# Nanobody design against a bacterial GIY-YIG nuclease family protein

Target, a GIY-YIG nuclease family protein from Bacteria: MSYHTYILKSESHGTYYYGCSEDVEERLKQHNAGRVRYTKGRRPWKLHHVEEFETRSEARKRESFFKSIDGYTFLKSAGII

Starting nanobody, numbered sequentially along the chain: QVQLVETGGGLVQPGGSLRLSCTASGYSFSKYSMNWVRQAPGKGLEWLSGITSNGKLQYYVDSVKGRFTISRDNAKNTLYLQMNSLQPDDTAVYFCARHDSRDPSGPFAYWGQGTQVTVSS

Computed backbone of the complex, before any changes:
Amino acid sequence: MSYHTYILKSESHGTYYYGCSEDVEERLKQHNAGRVRYTKGRRPWKLHHVEEFETRSEARKRESFFKSIDGYTFLKSAGII
Amino acid sequence: QVQLVETGGGLVQPGGSLRLSCTASGYSFSKYSMNWVRQAPGKGLEWLSGITSNGKLQYYVDSVKGRFTISRDNAKNTLYLQMNSLQPDDTAVYFCARHDSRDPSGPFAYWGQGTQVTVSS
Repeated sequence: MSYHTYILKSESHGTYYYGCSEDVEERLKQHNAGRVRYTKGRRPWKLHHVEEFETRSEARKRESFFKSIDGYTFLKSAGII
Repeated sequence: QVQLVETGGGLVQPGGSLRLSCTASGYSFSKYSMNWVRQAPGKGLEWLSGITSNGKLQYYVDSVKGRFTISRDNAKNTLYLQMNSLQPDDTAVYFCARHDSRDPSGPFAYWGQGTQVTVSS
């Protein structure tokens, strides 16, 4: 079973949201249906980037990394954001 | 151990098409998502597209969406990038890349040597 760290991009605002999930397609549908308080105000969202891990712990660590200053630097230098 | 080898680059005219391949060895290809990244002359890296390990999800940077299609054949350990409607701004070295799942706080750890794509009239 794969665990995913994902980046969404707001089509209306150009901002990014970071999360993790076992089912990114279903999670994206939840974001766009307004079922996630944190993201409903900047809908619609598109799937921008995904990474896969064997464990939830790894995916959560990657998510935390993306939210950090070092993660931002990496994402910018790799052209992901 | 991990080796990624890109092929399929070349010289094409504007509006043309190319199909890039990335052959993987030294790891279980079907367990990892894969990415295409490019670097234009004198510019930084630009991530273009990614695909999940089972191929179910594909995602793209806005500038190539609708023109580029990522795919994979896990039986052949091969990643593909079909590039249509190529323009001079697509001129770059194209790399396939994979992150190291054992270091979730790091950059992409594994890269190929790249293949040159040149779009000019």

Nothing was measured experimentally; all structures and binding effects were computed.

## The CDR3 base and the CDR2 edge

The first variant, F108I, replaced a CDR3 phenylalanine that rested against target I80. Predicted binding was much weaker, and the starting design remained the parent sequence. No reliable complex emerged, so any benefit from the ring's reach or shape was only an inference.

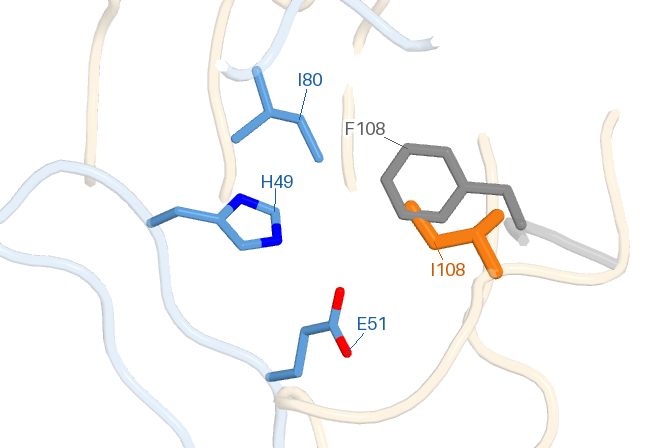
F108I overlaid on the parent's pose, with the old side chain gray, the new one orange, and target H49, E51 and I80 blue. In every panel, a dashed line is a polar contact in that particular model; the text follows the consensus of the predictions, so the two can differ.

K56R replaced a CDR2 lysine that grazed target E25. Predicted affinity was essentially unchanged, and lysine stayed. Arginine formed a salt bridge with target E25, perhaps worth little because lysine already supplied a positive charge there.

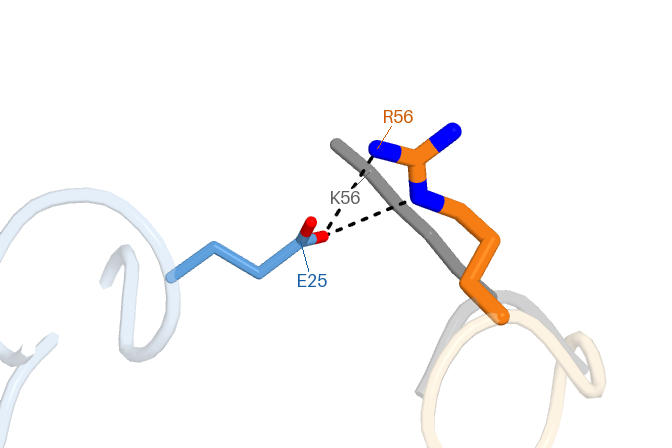
K56R beside target E25.

Next door, L57K replaced a leucine lying against target V24 and E25. It was predicted to weaken binding and was dropped. The variant could not be placed confidently, but leucine's nonpolar surface may have mattered more than a charge complementary to target E25.

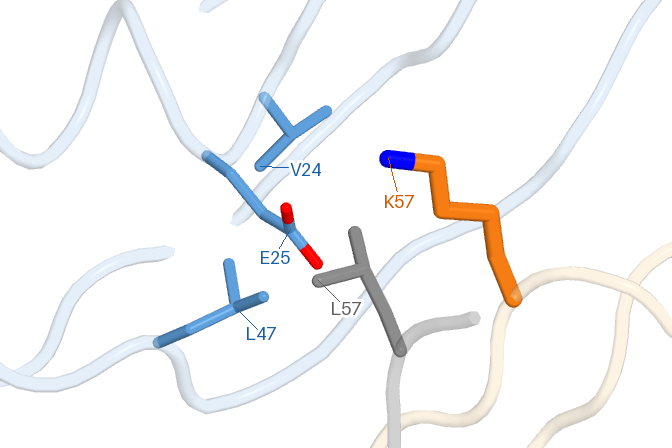
L57K with target V24, E25 and L47.

Y32R+P104Y+F108V changed a CDR1 tyrosine that brushed target E52, a CDR3 proline against target F53, K61 and R62, and the phenylalanine on target I80. Predicted binding was about the same, so the parent sequence stood. Binder Y104 hydrogen-bonded to target E58 and kept the backbone bond to target R62, while binder R32 stayed peripheral and V108 had no steady partner. Hydrogen bonds from binder W47 and Y59 also rearranged. Gains may have offset losses.

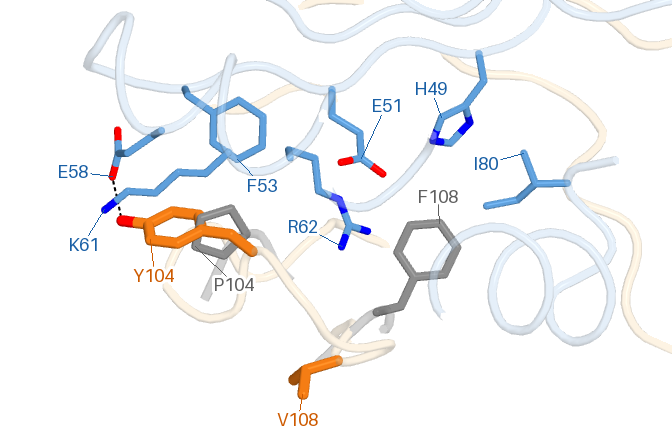
P104Y+F108V with target F53, E58, K61, R62 and I80.

## Around the target strand from H48 to F53

S53N replaced a CDR2 serine that hydrogen-bonded to target E52 through both backbone and side chain. It was expected neither to help nor to hurt, and was not kept. Asparagine retained the backbone bond, while binder S33 gained bonds to target E52 and the V50 backbone, possibly compensating for the lost hydroxyl.

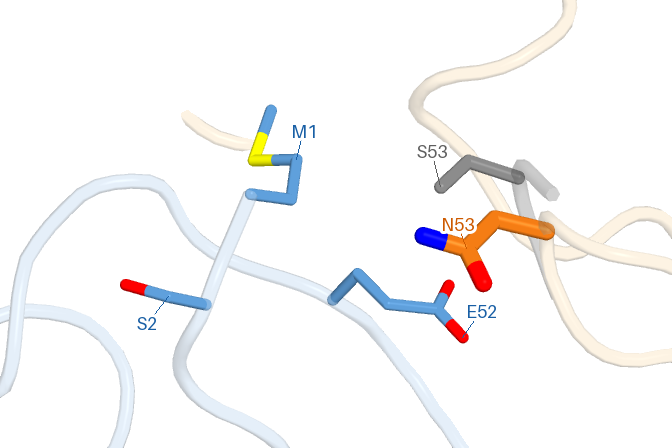
S53N near target M1, S2 and E52.

S33T+S53G+H99T altered that same serine, a CDR1 serine skimming target V50, E51 and E52, and a CDR3 histidine against target E51 and F53. Predicted affinity hardly moved, leaving the parent sequence in place. Binder T33 met target V50 and hydrogen-bonded to E52, binder G53 kept only its backbone bond, and binder T99 bonded to target E51 and R62. The new polar contacts may only have repaid the cost of displacing water.

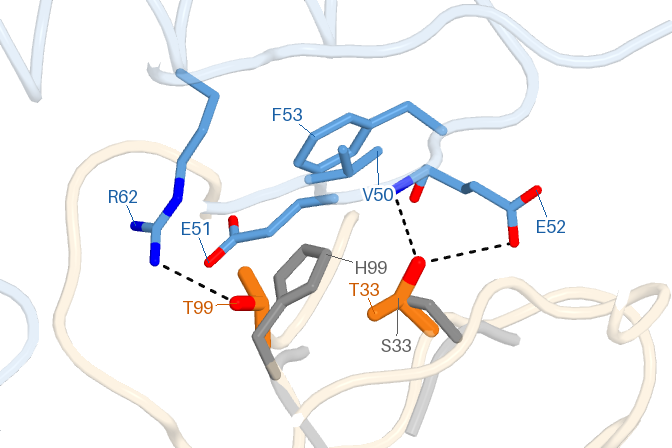
S33T+H99T with target V50, E51, E52, F53 and R62.

Y32F+S53Y+F108I changed the tyrosine near target E52, the serine bonded to it, and the phenylalanine on target I80. The combination was predicted to diminish binding sharply and was discarded. It gave no dependable pose. Since F108I alone had a similar effect, the other replacements could not be judged.

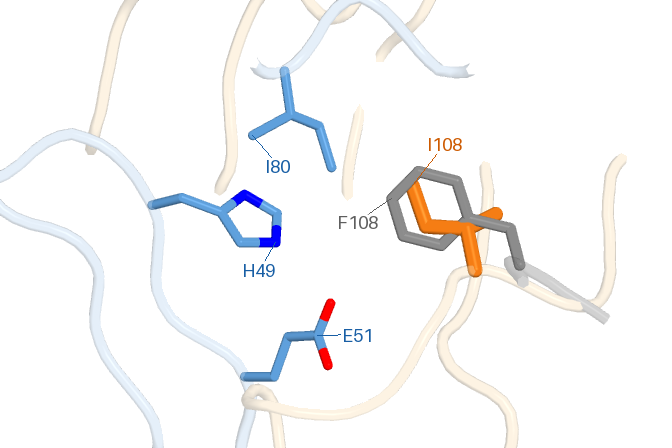
F108I from this variant, overlaid on the parent's pose near target H49, E51 and I80.

S53G+G106A+P107G replaced the serine on target E52, a CDR3 glycine whose backbone bonded to target R62, and a proline against target F74. Predicted binding stayed level, and none was retained. Both backbone bonds survived, although binder G107 only grazed target R62 and F74, suggesting that the main chain did much of the work here.

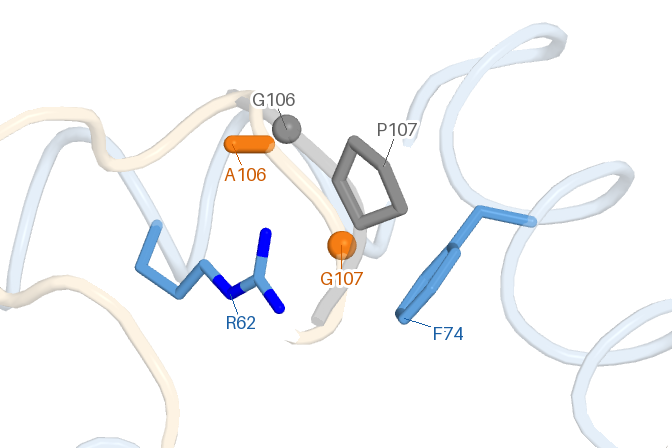
G106A+P107G beside target R62 and F74.

S53A removed just the hydroxyl that bonded to target E52. Predicted affinity was similar, and serine stayed. Alanine made little contact, and binder T52 lost its packing on target E52. However, binder S33 again bonded to target V50 and E52, and binder H99 reached that glutamate too, so neighbors apparently compensated.

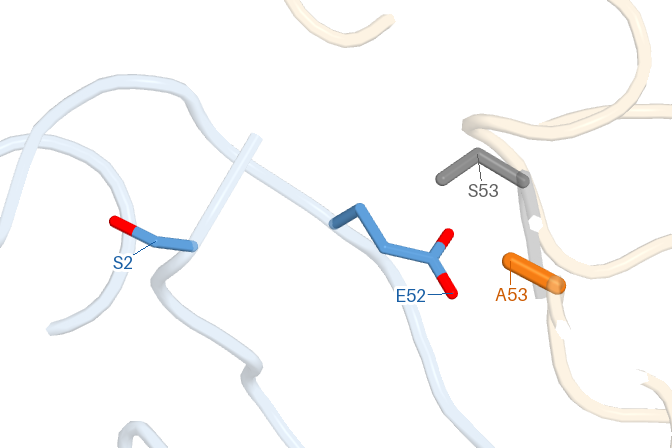
S53A near target S2 and E52.

N35Q lengthened a CDR1 side chain at the fringe of target H49. It was predicted to leave binding much as it was, and was not adopted. Glutamine only brushed target H49 and V50, apparently adding little, while binder L45 and W47 lost contact with target A78 and H48, respectively.

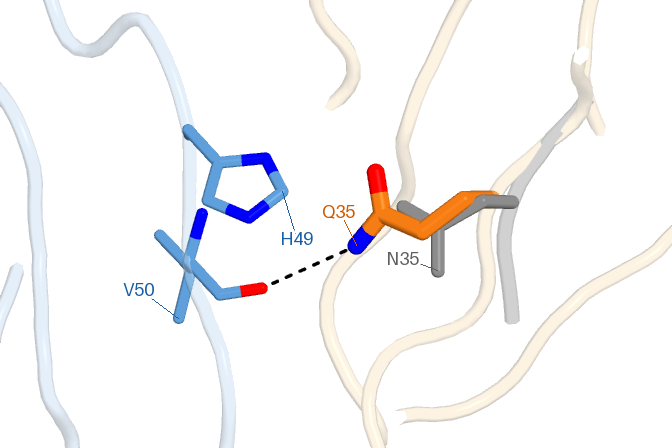
N35Q beside target H49 and V50.

L57T put a shorter, more polar residue in place of the leucine on target V24 and E25. Predicted affinity was lower, so leucine remained. No trustworthy pose was available, but together with L57K the result suggested a preference for a sizeable hydrophobic side chain.

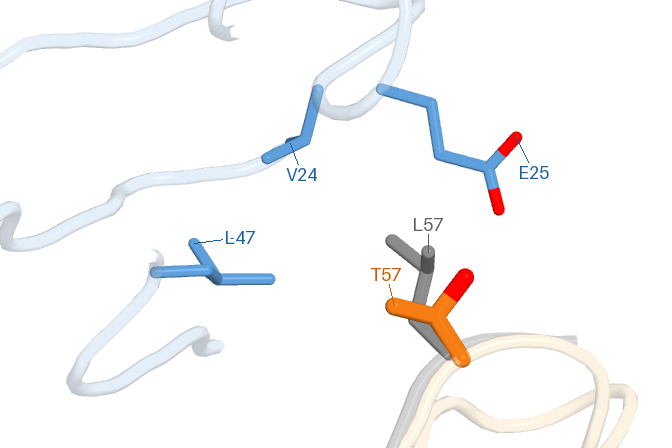
L57T overlaid on the parent's pose, with target V24, E25 and L47.

T52H+Y59I+P104R replaced a CDR2 threonine against target E52, a CDR2 tyrosine spanning target H48, H49 and V50, and the proline on target F53, K61 and R62. It was expected to hurt binding badly and was set aside. The binding geometry was uncertain, and no single cause could be isolated. Isoleucine could not supply tyrosine's hydrogen bond to the target V50 backbone, and arginine may have been repelled by target K61 and R62.

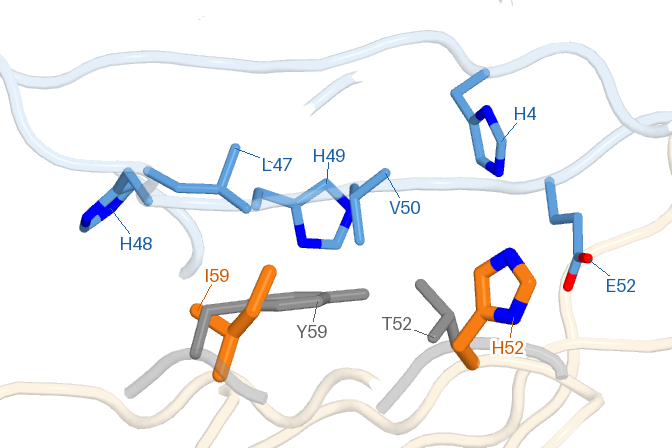
T52H+Y59I with target H48, H49, V50 and E52.

## CDR3 against target F53 and the helices

S101P replaced a CDR3 serine resting on target F53. It was predicted to strengthen binding, and this variant became the parent sequence. Proline kept that contact, although binder L45 lost its packing on target A78, as did binder P104 on target K61 and R62. The contacts did not explain the gain; proline may have stiffened the loop or better suited the aromatic ring.

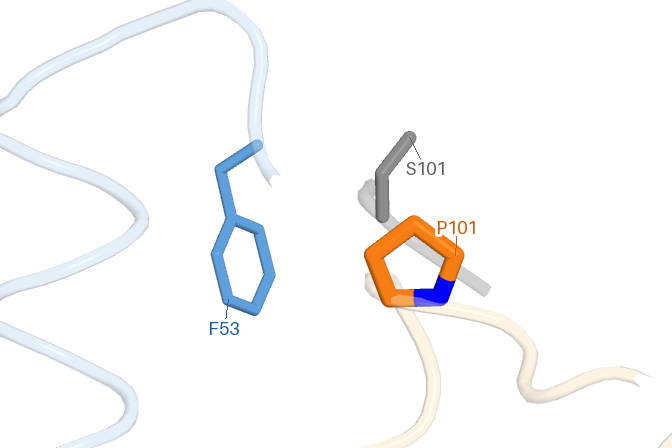
S101P against target F53.

D103N+G106A+P107G changed a CDR3 aspartate with no steady partner and two residues that now only skimmed target F74. Predicted binding was stronger, and all three entered the parent sequence. Binder A106 made a backbone bond to target R62, and binder P104 regained its packing on target K61 and R62. Binder N103 still lacked a partner, and G107 made only glancing contact. The loop may have seated better, but the credit was unclear: G106A+P107G had made no difference alongside S53G, before S101P.

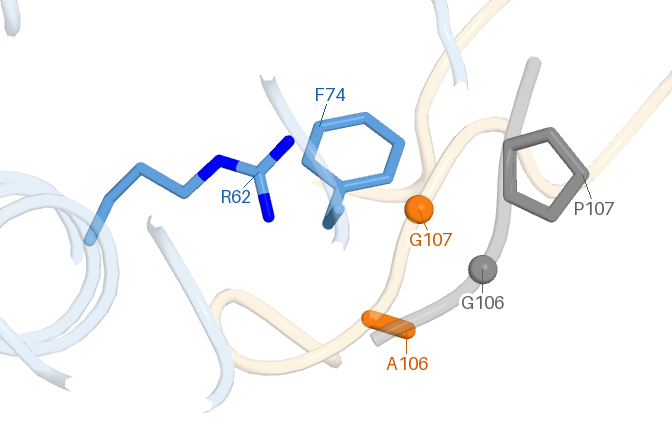
G106A+P107G with target R62 and F74.

H99I replaced the histidine lying against target E51 and F53. The replacement was predicted to boost binding and was carried forward. Isoleucine kept both partners, and binder L45 returned to target A78. A nonpolar side chain probably suited target F53, consistent with the lack of gain from the earlier combination containing threonine here.

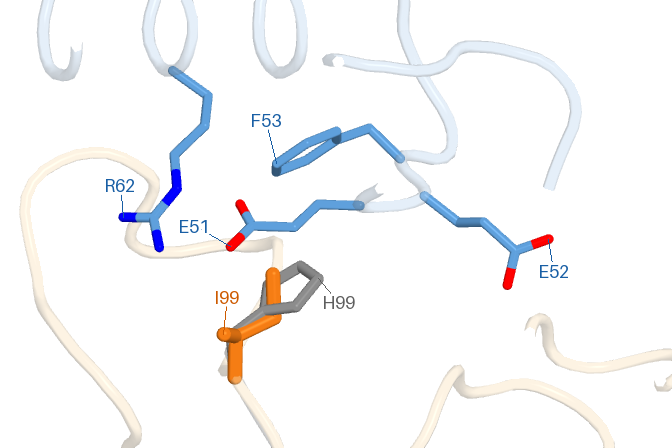
H99I with target E51, E52, F53 and R62.

## The serines facing target E52 and F65

S53I replaced the CDR2 serine still hydrogen-bonded to target E52. Predicted affinity was far lower, and the parent sequence was retained. Isoleucine kept the backbone bond and lay against the glutamate, while binder K65 came close to the like-charged target K46. Losing the hydroxyl was unlikely to be the whole cause, since alanine had been tolerated earlier. A branched, nonpolar group beside the carboxylate may have hindered its hydration or shifted the binder.

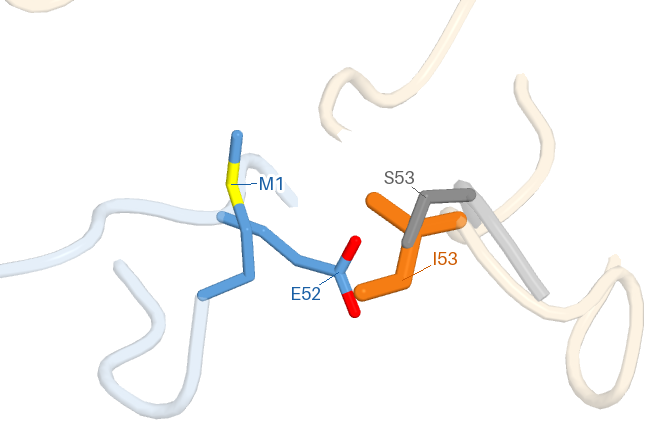
S53I near target M1 and E52.

S105D replaced a CDR3 serine nestled against target F65. It was predicted to weaken binding greatly and was not kept. Aspartate only grazed target K61, R62 and F65, forming no salt bridge, and binder K65 again approached target K46. An unpaired charge beside an aromatic ring was a plausible cost.

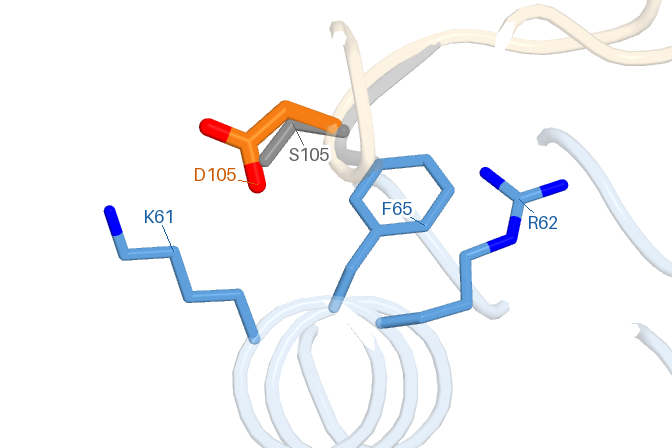
S105D with target K61, R62 and F65.

## The interface as a whole

The best design carried H99I+S101P+D103N+G106A+P107G. Its predicted binding was far stronger than that of the starting nanobody, and its interface was modelled with confidence.

Final sequence: QVQLVETGGGLVQPGGSLRLSCTASGYSFSKYSMNWVRQAPGKGLEWLSGITSNGKLQYYVDSVKGRFTISRDNAKNTLYLQMNSLQPDDTAVYFCARIDPRNPSAGFAYWGQGTQVTVSS

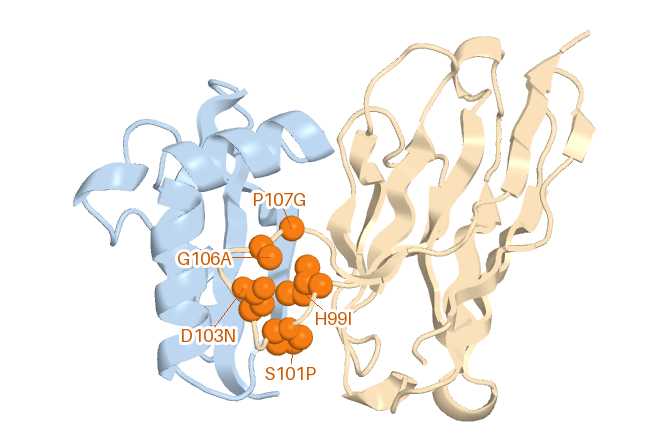
The final complex, with the target pale blue, the binder pale orange, and side chains that differ from the start as orange spheres.

The predictions favored nonpolar CDR3 residues against target F53, namely binder I99 and P101, with backbone bonds from binder positions 104 and 106 to target R62. They also favored keeping a small, uncharged residue at binder 105 against target F65, phenylalanine at binder 108 against target F74 and I80, and leucine at binder 57 beside target E25.

Binder W47 and Y59 covered target H48 and H49 with aromatic rings, though neither was replaced alone. Salt bridges joined binder K31 to target E54, binder K56 to target E25, and binder D62 to target K9 and K46. Variants that added polar side-chain contacts generally brought no predicted gain.

On the binder, position 53 accepted small or polar residues. The predictions disfavored isoleucine at 53 or 108, lysine or threonine at 57, aspartate at 105, and the combination T52H+Y59I+P104R.